Researcher: The target is a type II toxin-antitoxin system HicA family toxin from Flavobacteriaceae.

Target sequence: MGGFRPVKTKHFIKFLKANNCYKLKATSGGSHSYWKRPGLTRRITIREADKEIPPFHIKTNLETLNLRFEDLEAFIDKKK

Starting minibinder sequence: QQEEEEEEYLDPADEAFENAVDDLLDEFAFAAEDRNFTTRQVRRLYRRIARRIIRLLRRARNRRQARRAIQGLRDLRRLFRLMLEMMAQ

Co-folded model of the target and the binder:
Amino acid sequence: MGGFRPVKTKHFIKFLKANNCYKLKATSGGSHSYWKRPGLTRRITIREADKEIPPFHIKTNLETLNLRFEDLEAFIDKKK
Amino acid sequence: QQEEEEEEYLDPADEAFENAVDDLLDEFAFAAEDRNFTTRQVRRLYRRIARRIIRLLRRARNRRQARRAIQGLRDLRRLFRLMLEMMAQ
């Protein structure tokens, strides 16, 4: 339970792609990107200028994806 | 059943409506991280964002827009519960 921790933004984006998410066409500028896949109840927003995604955003994004932190950890570990 | 071909073409008005709901959800989700909010501040923000989503629901022009706003209120409640849970750690 305890330790959601920050995750590198680039790793989380690769995780989104691996889980069938696609990037929406940008409608506003800046460093944000927006991601979806069929069946999600809300859009996932990534602040691409930030090196890491904070624990709360990791938790909420995983809940939206119906995935667990262990799934993300396993994905990141295989990338290393 | 066949896989849907997905592309998701949205009518621009529906897209703008759905983006407005999603922007409000983002405002909630990002604010607590950026500000070290207290429980009282998070609850106040939750109520303010909820009122804005209800206002969007009242202006919905079709069933798709109304459904998005209603789901937005559910999403907001879920984000609120998750935030309170993390603050209790």
């Amino acid at each position: 339970m305890g330790g959601f921790r920050p995750v590198k933004t680039k790793h989380f984006i690769k995780f989104l792609k691996a889980n069938n998410c696609y990037k929406l066409k940008a409608t506003s500028g800046g460093s944000h990107s927006y991601w979806k896949r069929p069946g999600l109840t809300r859009r996932i927003t990534i602040r691409e200028a930030d090196k890491e995604i904070p624990p709360f955003h990791i938790k909420t994004n995983l809940e939206t994806l119906n995935l667990r932190f262990e799934d993300l950890e396993a994905f990141i570990d295989k990338k290393k | 059943q066949q896989e849907e071909e997905e592309e998701e073409y949205l009518d621009p008005a529906d897209e703008a409506f759905e983006n407005a709901v999603d922007d409000l959800l983002d405002e909630f989700a990002f604010a607590a991280e950026d500000r070290n909010f207290t429980t009282r501040q998070v609850r106040r923000l939750y109520r303010r964002i909820a009122r804005r989503i209800i206002r969007l629901l009242r202006r919905a022009r079709n069933r798709r827009q109304a459904r998005r706003a209603i789901q937005g209120l559910r999403d907001l409640r879920r984000l609120f519960r998750l935030m309170l849970e993390m603050m209790a750690q």

Modeller: All structures here, and all verdicts on whether a change strengthens, weakens or maintains binding, are computed rather than measured.

Researcher: What comes of changing the binder's glutamate 33 to valine, in helix 2?

Modeller: It is predicted to be very helpful. Glu33 lies against the target's Pro54 and His57 and hydrogen-bonds to the histidine. Valine gives up that bond but stays against both and also meets Phe56. This largely nonpolar patch probably suits a small hydrocarbon better than a charge. The variant becomes the baseline.

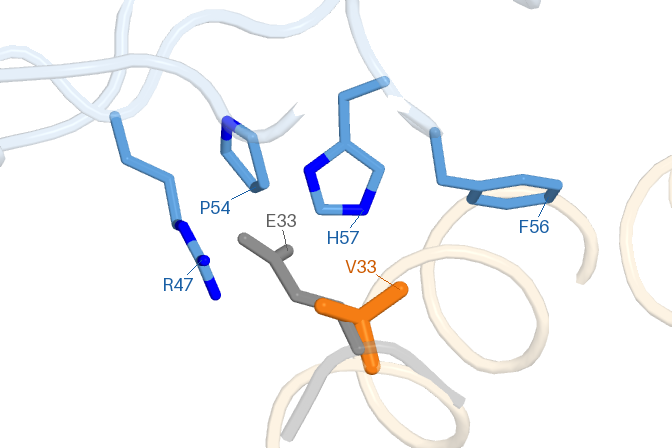
Glutamate 33 to valine near the target's Pro54, Phe56 and His57, with the old side chain gray, the new one orange and target residues blue. Dashes in these pictures mark polar contacts in a single prediction; only those that persist from model to model count as bonds in the text.

Researcher: And glutamate 18 to aspartate, aspartate 23 to tyrosine and glutamine 71 to glutamate together?

Modeller: That set is computed to be unfavorable, so the baseline stands. The binder's Asp23 has a salt bridge to the target's Arg43, which tyrosine only brushes. Position 71 loosens from the target's Thr41, and position 18 loses a faint contact with its Lys36. The lost bridge is a plausible cause, although the binder's Asp22 gains one to the same arginine.

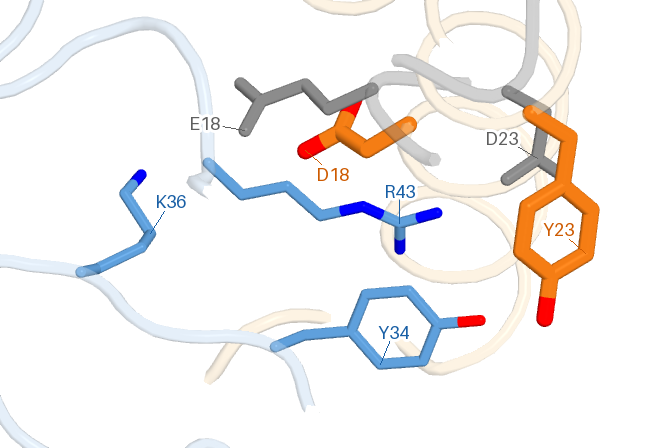
Aspartate 23 to tyrosine and glutamate 18 to aspartate, with the target's Tyr34, Lys36 and Arg43.

Researcher: What about glutamate 18 to alanine alone?

Modeller: The change is predicted to be harmless, but brings no gain and is not kept. Glu18 only grazes the target's Lys36, and alanine has no lasting contact, so there seems little to lose here.

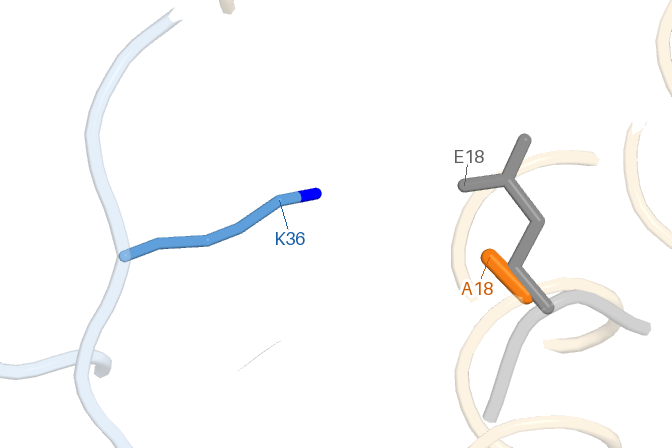
Glutamate 18 to alanine, with the target's Lys36.

Researcher: How does phenylalanine 30 to leucine fare, in helix 2?

Modeller: It is predicted to be very harmful and is dropped. The binder's Phe30 rests against the target's Thr45, Arg47 and His57. Leucine keeps the arginine and histidine but loses Thr45. Hydrophobicity alone appears insufficient: a broad, flat ring probably spans the gap between the target's strand and helix better.

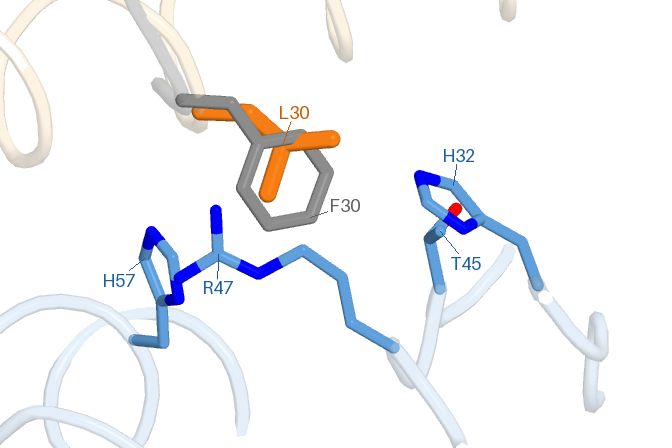
Phenylalanine 30 to leucine among the target's His32, Thr45, Arg47 and His57.

Researcher: Suppose we change alanine 29 to lysine and leucine 82 to methionine.

Modeller: The pair is computed to be favorable and enters the baseline. Lys29 keeps alanine's backbone hydrogen bond with the target's His57. In binder helix 4, the flexible Met82 stays on the target's Lys59 and Thr60 while trading Phe56 for Glu63. Salt bridges also appear from the binder's Asp75 and Glu85 to the target's Arg42 and Lys59. Helix 4 may be better seated, but neither change can be credited alone.

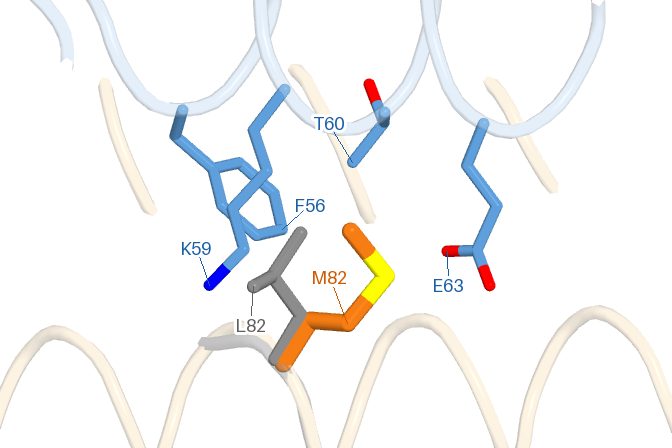
Leucine 82 to methionine, with the target's Phe56, Lys59, Thr60 and Glu63.

Researcher: What does glutamate 18 to arginine do?

Modeller: It is computed to be neutral, and the baseline stays. Glu18 has no stable partner in this model, while arginine puts a positive charge near the target's Lys36. At the exposed edge of the interface, water may screen that repulsion.

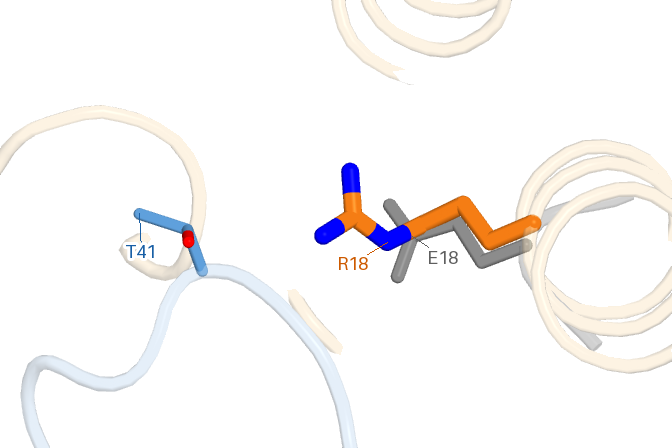
Glutamate 18 to arginine, with the target's Thr41.

Researcher: Take aspartate 22 to glutamate, leucine 79 to aspartate and methionine 83 to tyrosine.

Modeller: Together they are predicted to be helpful, and all are carried forward. Asp22 simply leans on the target's Arg43. The longer glutamate forms a salt bridge with it, hydrogen-bonds to its backbone and reaches Arg42. Asp79 retains leucine's contact with the target's Thr60 and takes over the Arg42 bridge from the binder's Asp75. Tyr83, like methionine, covers the target's Phe56, now joined by the binder's Phe28 and Lys29. Acids suit an arginine-bearing loop and rings suit Phe56, though their shares of the gain are unknown.

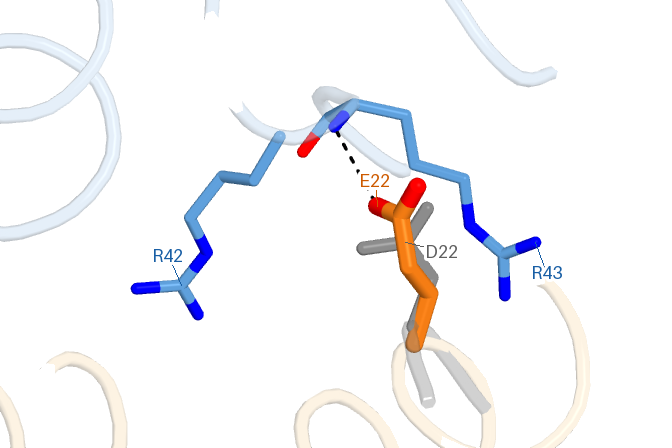
Aspartate 22 to glutamate beside the target's Arg42 and Arg43.

Researcher: What happens with glutamate 85 to methionine, in helix 4?

Modeller: The computed effect is neutral, so it is not adopted. In this baseline Glu85 only skims the target's Lys59, and methionine finds no regular partner. The earlier salt bridge there looks dispensable.

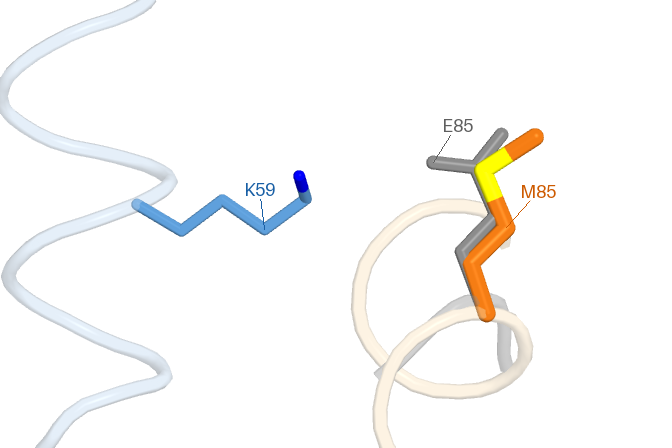
Glutamate 85 to methionine, with the target's Lys59.

Researcher: And aspartate 34 to tryptophan with glutamate 85 to serine?

Modeller: This variant is computed to be strongly unfavorable and is discarded. The binder's Asp34 forms a salt bridge with the target's Arg47, whereas tryptophan makes no lasting contact. Ser85, like glutamate, just brushes the target's Lys59. The binder shifts, and its Glu22 and Asp23 lose their bridges to the target's Arg43. Since position 85 tolerates methionine, tryptophan is the likelier cause, perhaps through its bulk.

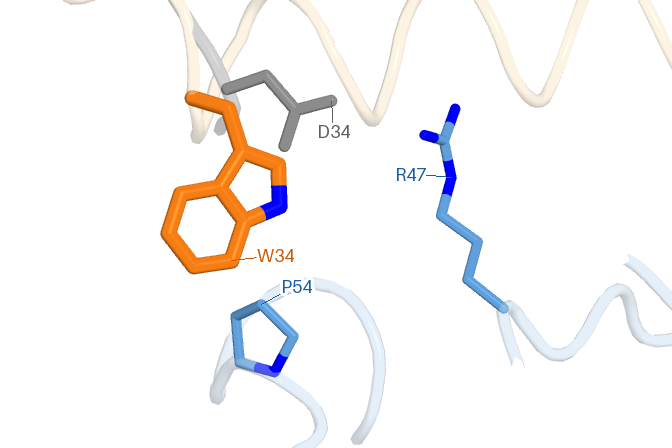
Aspartate 34 to tryptophan, with the target's Arg47 and Pro54.

Researcher: How about lysine 29 to arginine and phenylalanine 30 to tyrosine?

Modeller: They are predicted to be harmless, without improving on the baseline. The binder's Lys29 now runs along the target's Phe56, His57 and Thr60, hydrogen-bonding to Thr60 and Asn61. Arginine preserves all of that except the Asn61 bond. Tyr30 loses the ring's contact with the target's His32, but keeps Thr45, Arg47 and His57 and adds a hydrogen bond to the Thr45 backbone. Retaining a long basic chain and an aromatic ring probably explains the tolerance.

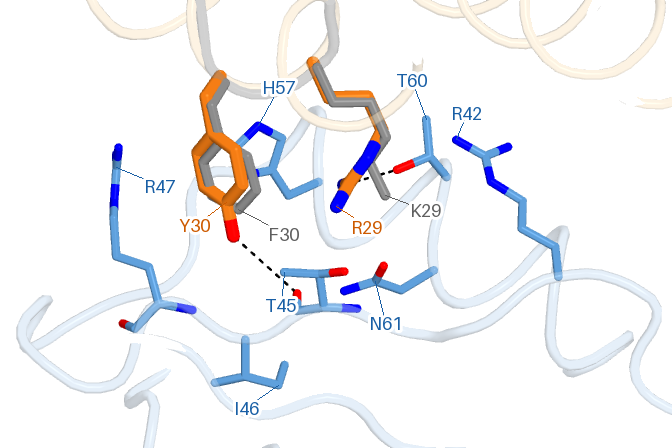
Lysine 29 to arginine and phenylalanine 30 to tyrosine, with the target's Thr45, Arg47, His57, Thr60 and Asn61.

Researcher: Consider glutamate 22 to arginine, valine 33 to isoleucine and glutamate 85 to leucine.

Modeller: The combination is predicted to be harmful and is not kept. Arg22 meets the target's Tyr34, but replaces a salt bridge to its Arg43 with like charges side by side. The binder's Asp23 and Asp26 lose their Arg43 bridges too, though Glu18 gains one. Ile33 keeps valine's contacts and adds the target's Pro54, while Leu85 loses a marginal touch on its Lys59. Disruption of the acidic cluster is the most plausible explanation.

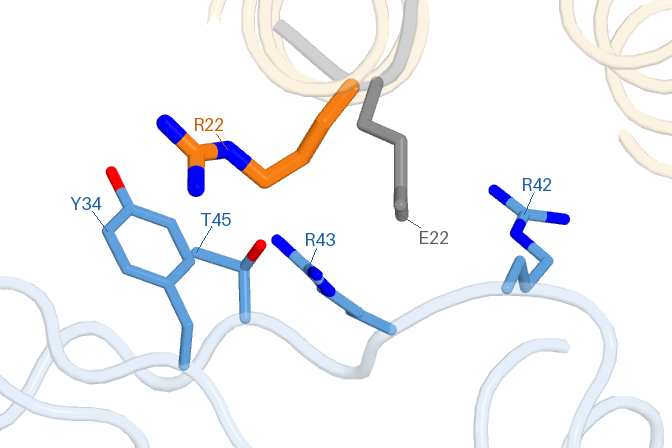
Glutamate 22 to arginine near the target's Tyr34, Arg42 and Arg43.

Researcher: What of phenylalanine 28 to aspartate with phenylalanine 30 to glutamine?

Modeller: That is predicted to be very harmful, and the baseline holds. Position 28 leaves the target's Phe56. Gln30 abandons the ring's site on the target's His32, Thr45, Arg47 and His57, touching Pro54 instead. The binder moves, breaking the bridges from its Glu22 and Asp23 to the target's Arg43. This fits the leucine result in suggesting that ring 30 is an anchor, though Asp28 may share the blame.

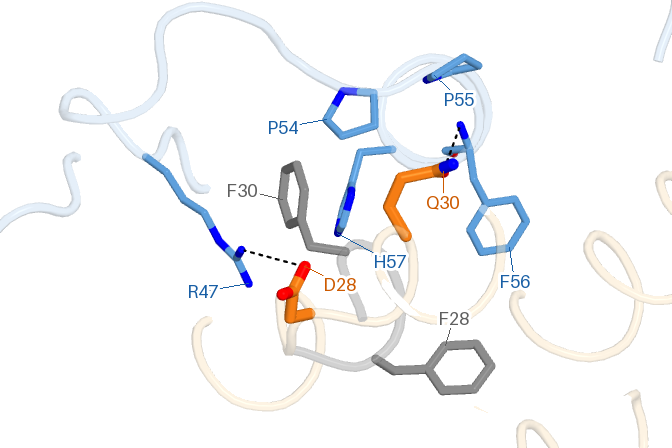
Phenylalanine 30 to glutamine and phenylalanine 28 to aspartate near the target's Arg47, Pro54, Phe56 and His57, with the old binder superimposed on the new pose.

Researcher: What if we change glutamate 22 to tryptophan?

Modeller: It is computed to be neutral, so glutamate stays. Tryptophan gives up the salt bridge and hydrogen bond with the target's Arg43, but lies against its Lys36, Arg42 and Arg43. A broad ring on these long, positive side chains may compensate, so position 22 need not be acidic.

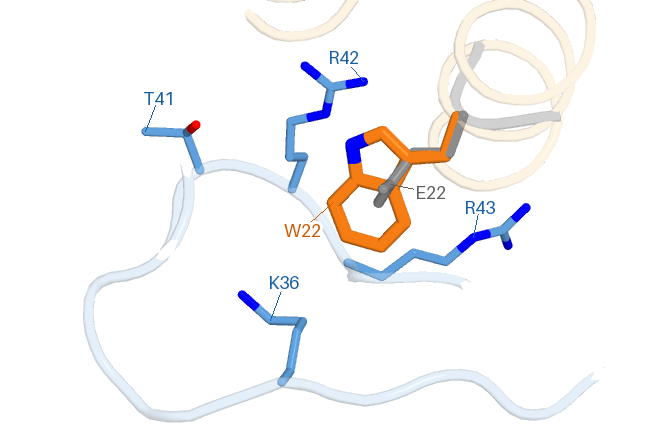
Glutamate 22 to tryptophan, with the target's Lys36, Arg42 and Arg43.

Researcher: And alanine 32 to leucine, aspartate 34 to lysine and tyrosine 83 to phenylalanine?

Modeller: Collectively they are predicted to be harmless, with no gain to carry forward. Leu32 settles on the target's Phe56, which alanine only grazes, and Phe83 stays there as tyrosine does, while the binder's Phe28 and Val33 lose touch with it. Lys34 forfeits the salt bridge to the target's Arg47. That bridge therefore seems inessential here, and its loss alone may not explain the result with tryptophan 34.

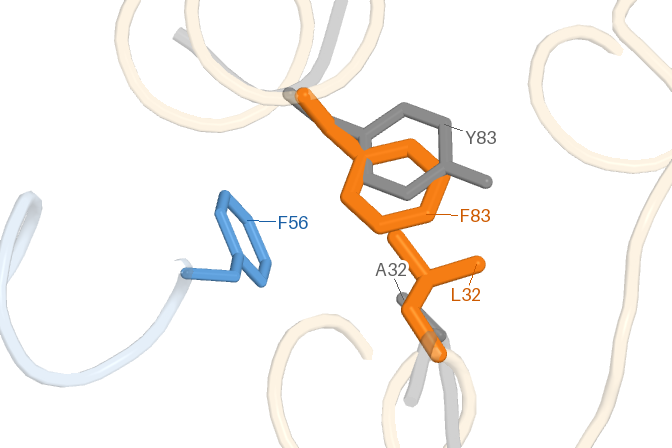
Tyrosine 83 to phenylalanine and alanine 32 to leucine around the target's Phe56.

Researcher: How do glutamate 18 to arginine, arginine 68 to alanine and aspartate 75 to tyrosine do?

Modeller: They are computed to be neutral and are left out. In helix 4, Tyr75 keeps aspartate's contact with the target's Arg42 and adds a hydrogen bond to Thr41. Ala68 loses arginine's light contact with both, and Arg18 just reaches Thr41. The new bond yields no evident net benefit.

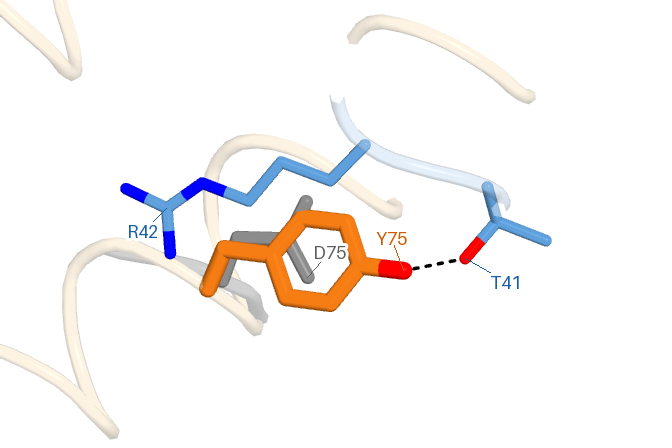
Aspartate 75 to tyrosine beside the target's Thr41 and Arg42.

Researcher: What about arginine 68 to alanine and aspartate 75 to tyrosine with glutamine 1 to histidine?

Modeller: This too is predicted to be harmless, and the baseline is unchanged. Neither residue at binder position 1 engages the target, and Ala68 and Tyr75 behave as before. The binder's Glu22 loses its bridge to the target's Arg43, again suggesting that this bridge is optional.

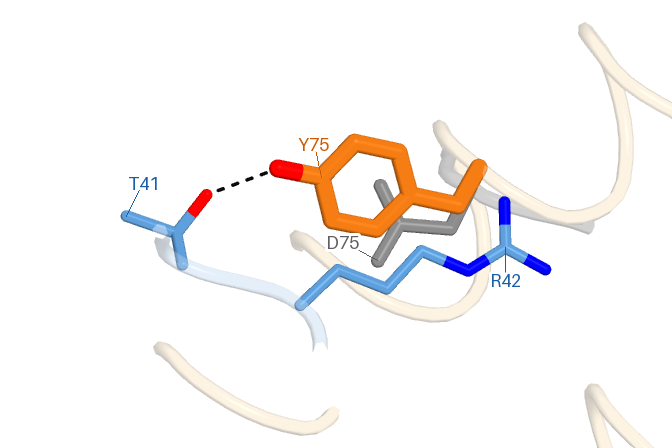
Aspartate 75 to tyrosine, with the target's Thr41 and Arg42.

Researcher: And arginine 68 to alanine with glutamate 85 to alanine?

Modeller: The pair is computed to be neutral and is not retained. The binder gives up only glancing contacts, from Arg68 to the target's Thr41 and Arg42 and from Glu85 to its Lys59. Both positions appear peripheral.

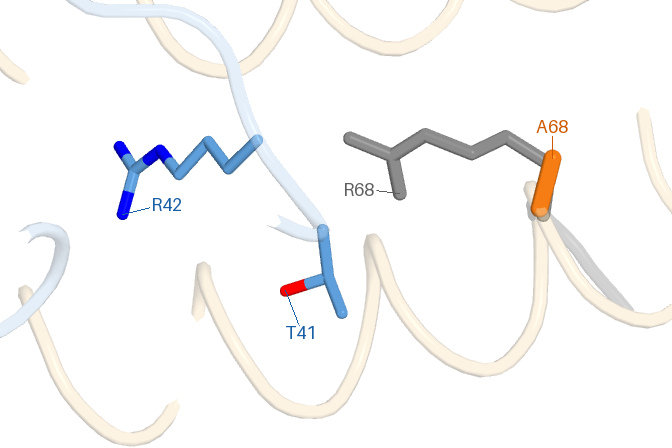
Arginine 68 to alanine, with the target's Thr41 and Arg42.

Researcher: What follows from aspartate 23 to glutamate, aspartate 26 to glutamate and lysine 29 to tyrosine?

Modeller: They are computed to be unfavorable, so the baseline remains. Glu23 keeps its charge but loses the salt bridge to the target's Arg43. Glu26 stays bridged to that arginine, exchanging a hydrogen bond to the target's Thr45 for bonds to His32 and Tyr34. Tyr29 holds the target's His57 and Asn61 but loses Phe56 and Thr60. Side-chain length and shape seem to matter here, though no single change is isolated.

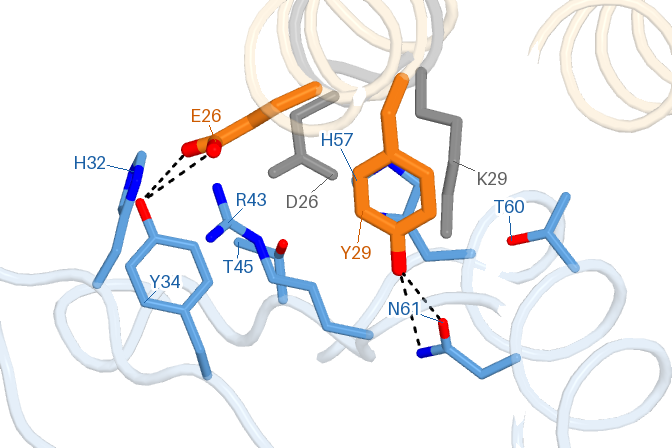
Lysine 29 to tyrosine and aspartate 26 to glutamate, with the target's His32, Tyr34, Arg43, His57, Thr60 and Asn61.

Researcher: Which design is best overall?

Modeller: The baseline carrying Glu22, Lys29, Val33, Asp79, Met82 and Tyr83. It is predicted to bind far better than the starting design, with a confidently modelled interface.

Final sequence: QQEEEEEEYLDPADEAFENAVEDLLDEFKFAAVDRNFTTRQVRRLYRRIARRIIRLLRRARNRRQARRAIQGLRDLRRDFRMYLEMMAQ

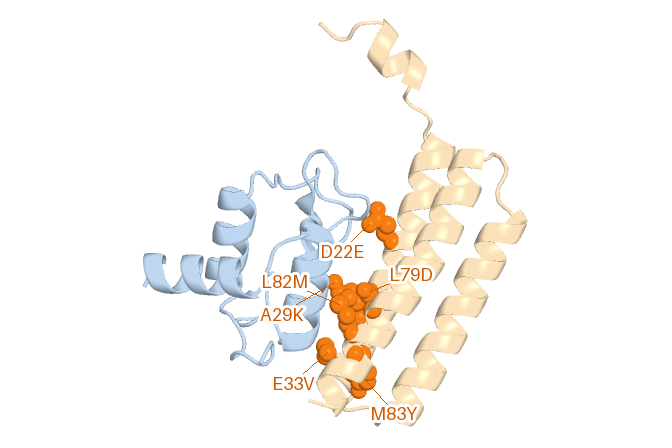
The whole final complex, with the target pale blue, the binder pale orange and side chains that differ from the start as orange spheres.

Researcher: What does this target want from a binder?

Modeller: The predictions favor an aromatic ring at binder position 30, against the target's Thr45, Arg47 and His57, and a compact nonpolar residue such as valine at 33, beside its Phe56 and His57. Nonpolar or aromatic side chains at binder positions 28, 83 and 86 also cover that phenylalanine. A long basic residue at 29 and methionine at 82 fit along the target's helix around Thr60.

Facing the target's Arg42 and Arg43, the best model has aspartates at binder positions 23, 26 and 79 and glutamate at 22, where tryptophan serves about as well. Binder positions 18, 68 and 85 look permissive.

The predictions argue most directly against losing the ring at 30 or returning to glutamate at 33. On the weaker evidence of combined changes, they also discourage arginine at 22, tryptophan at 34, tyrosine at 29 and replacing Asp23.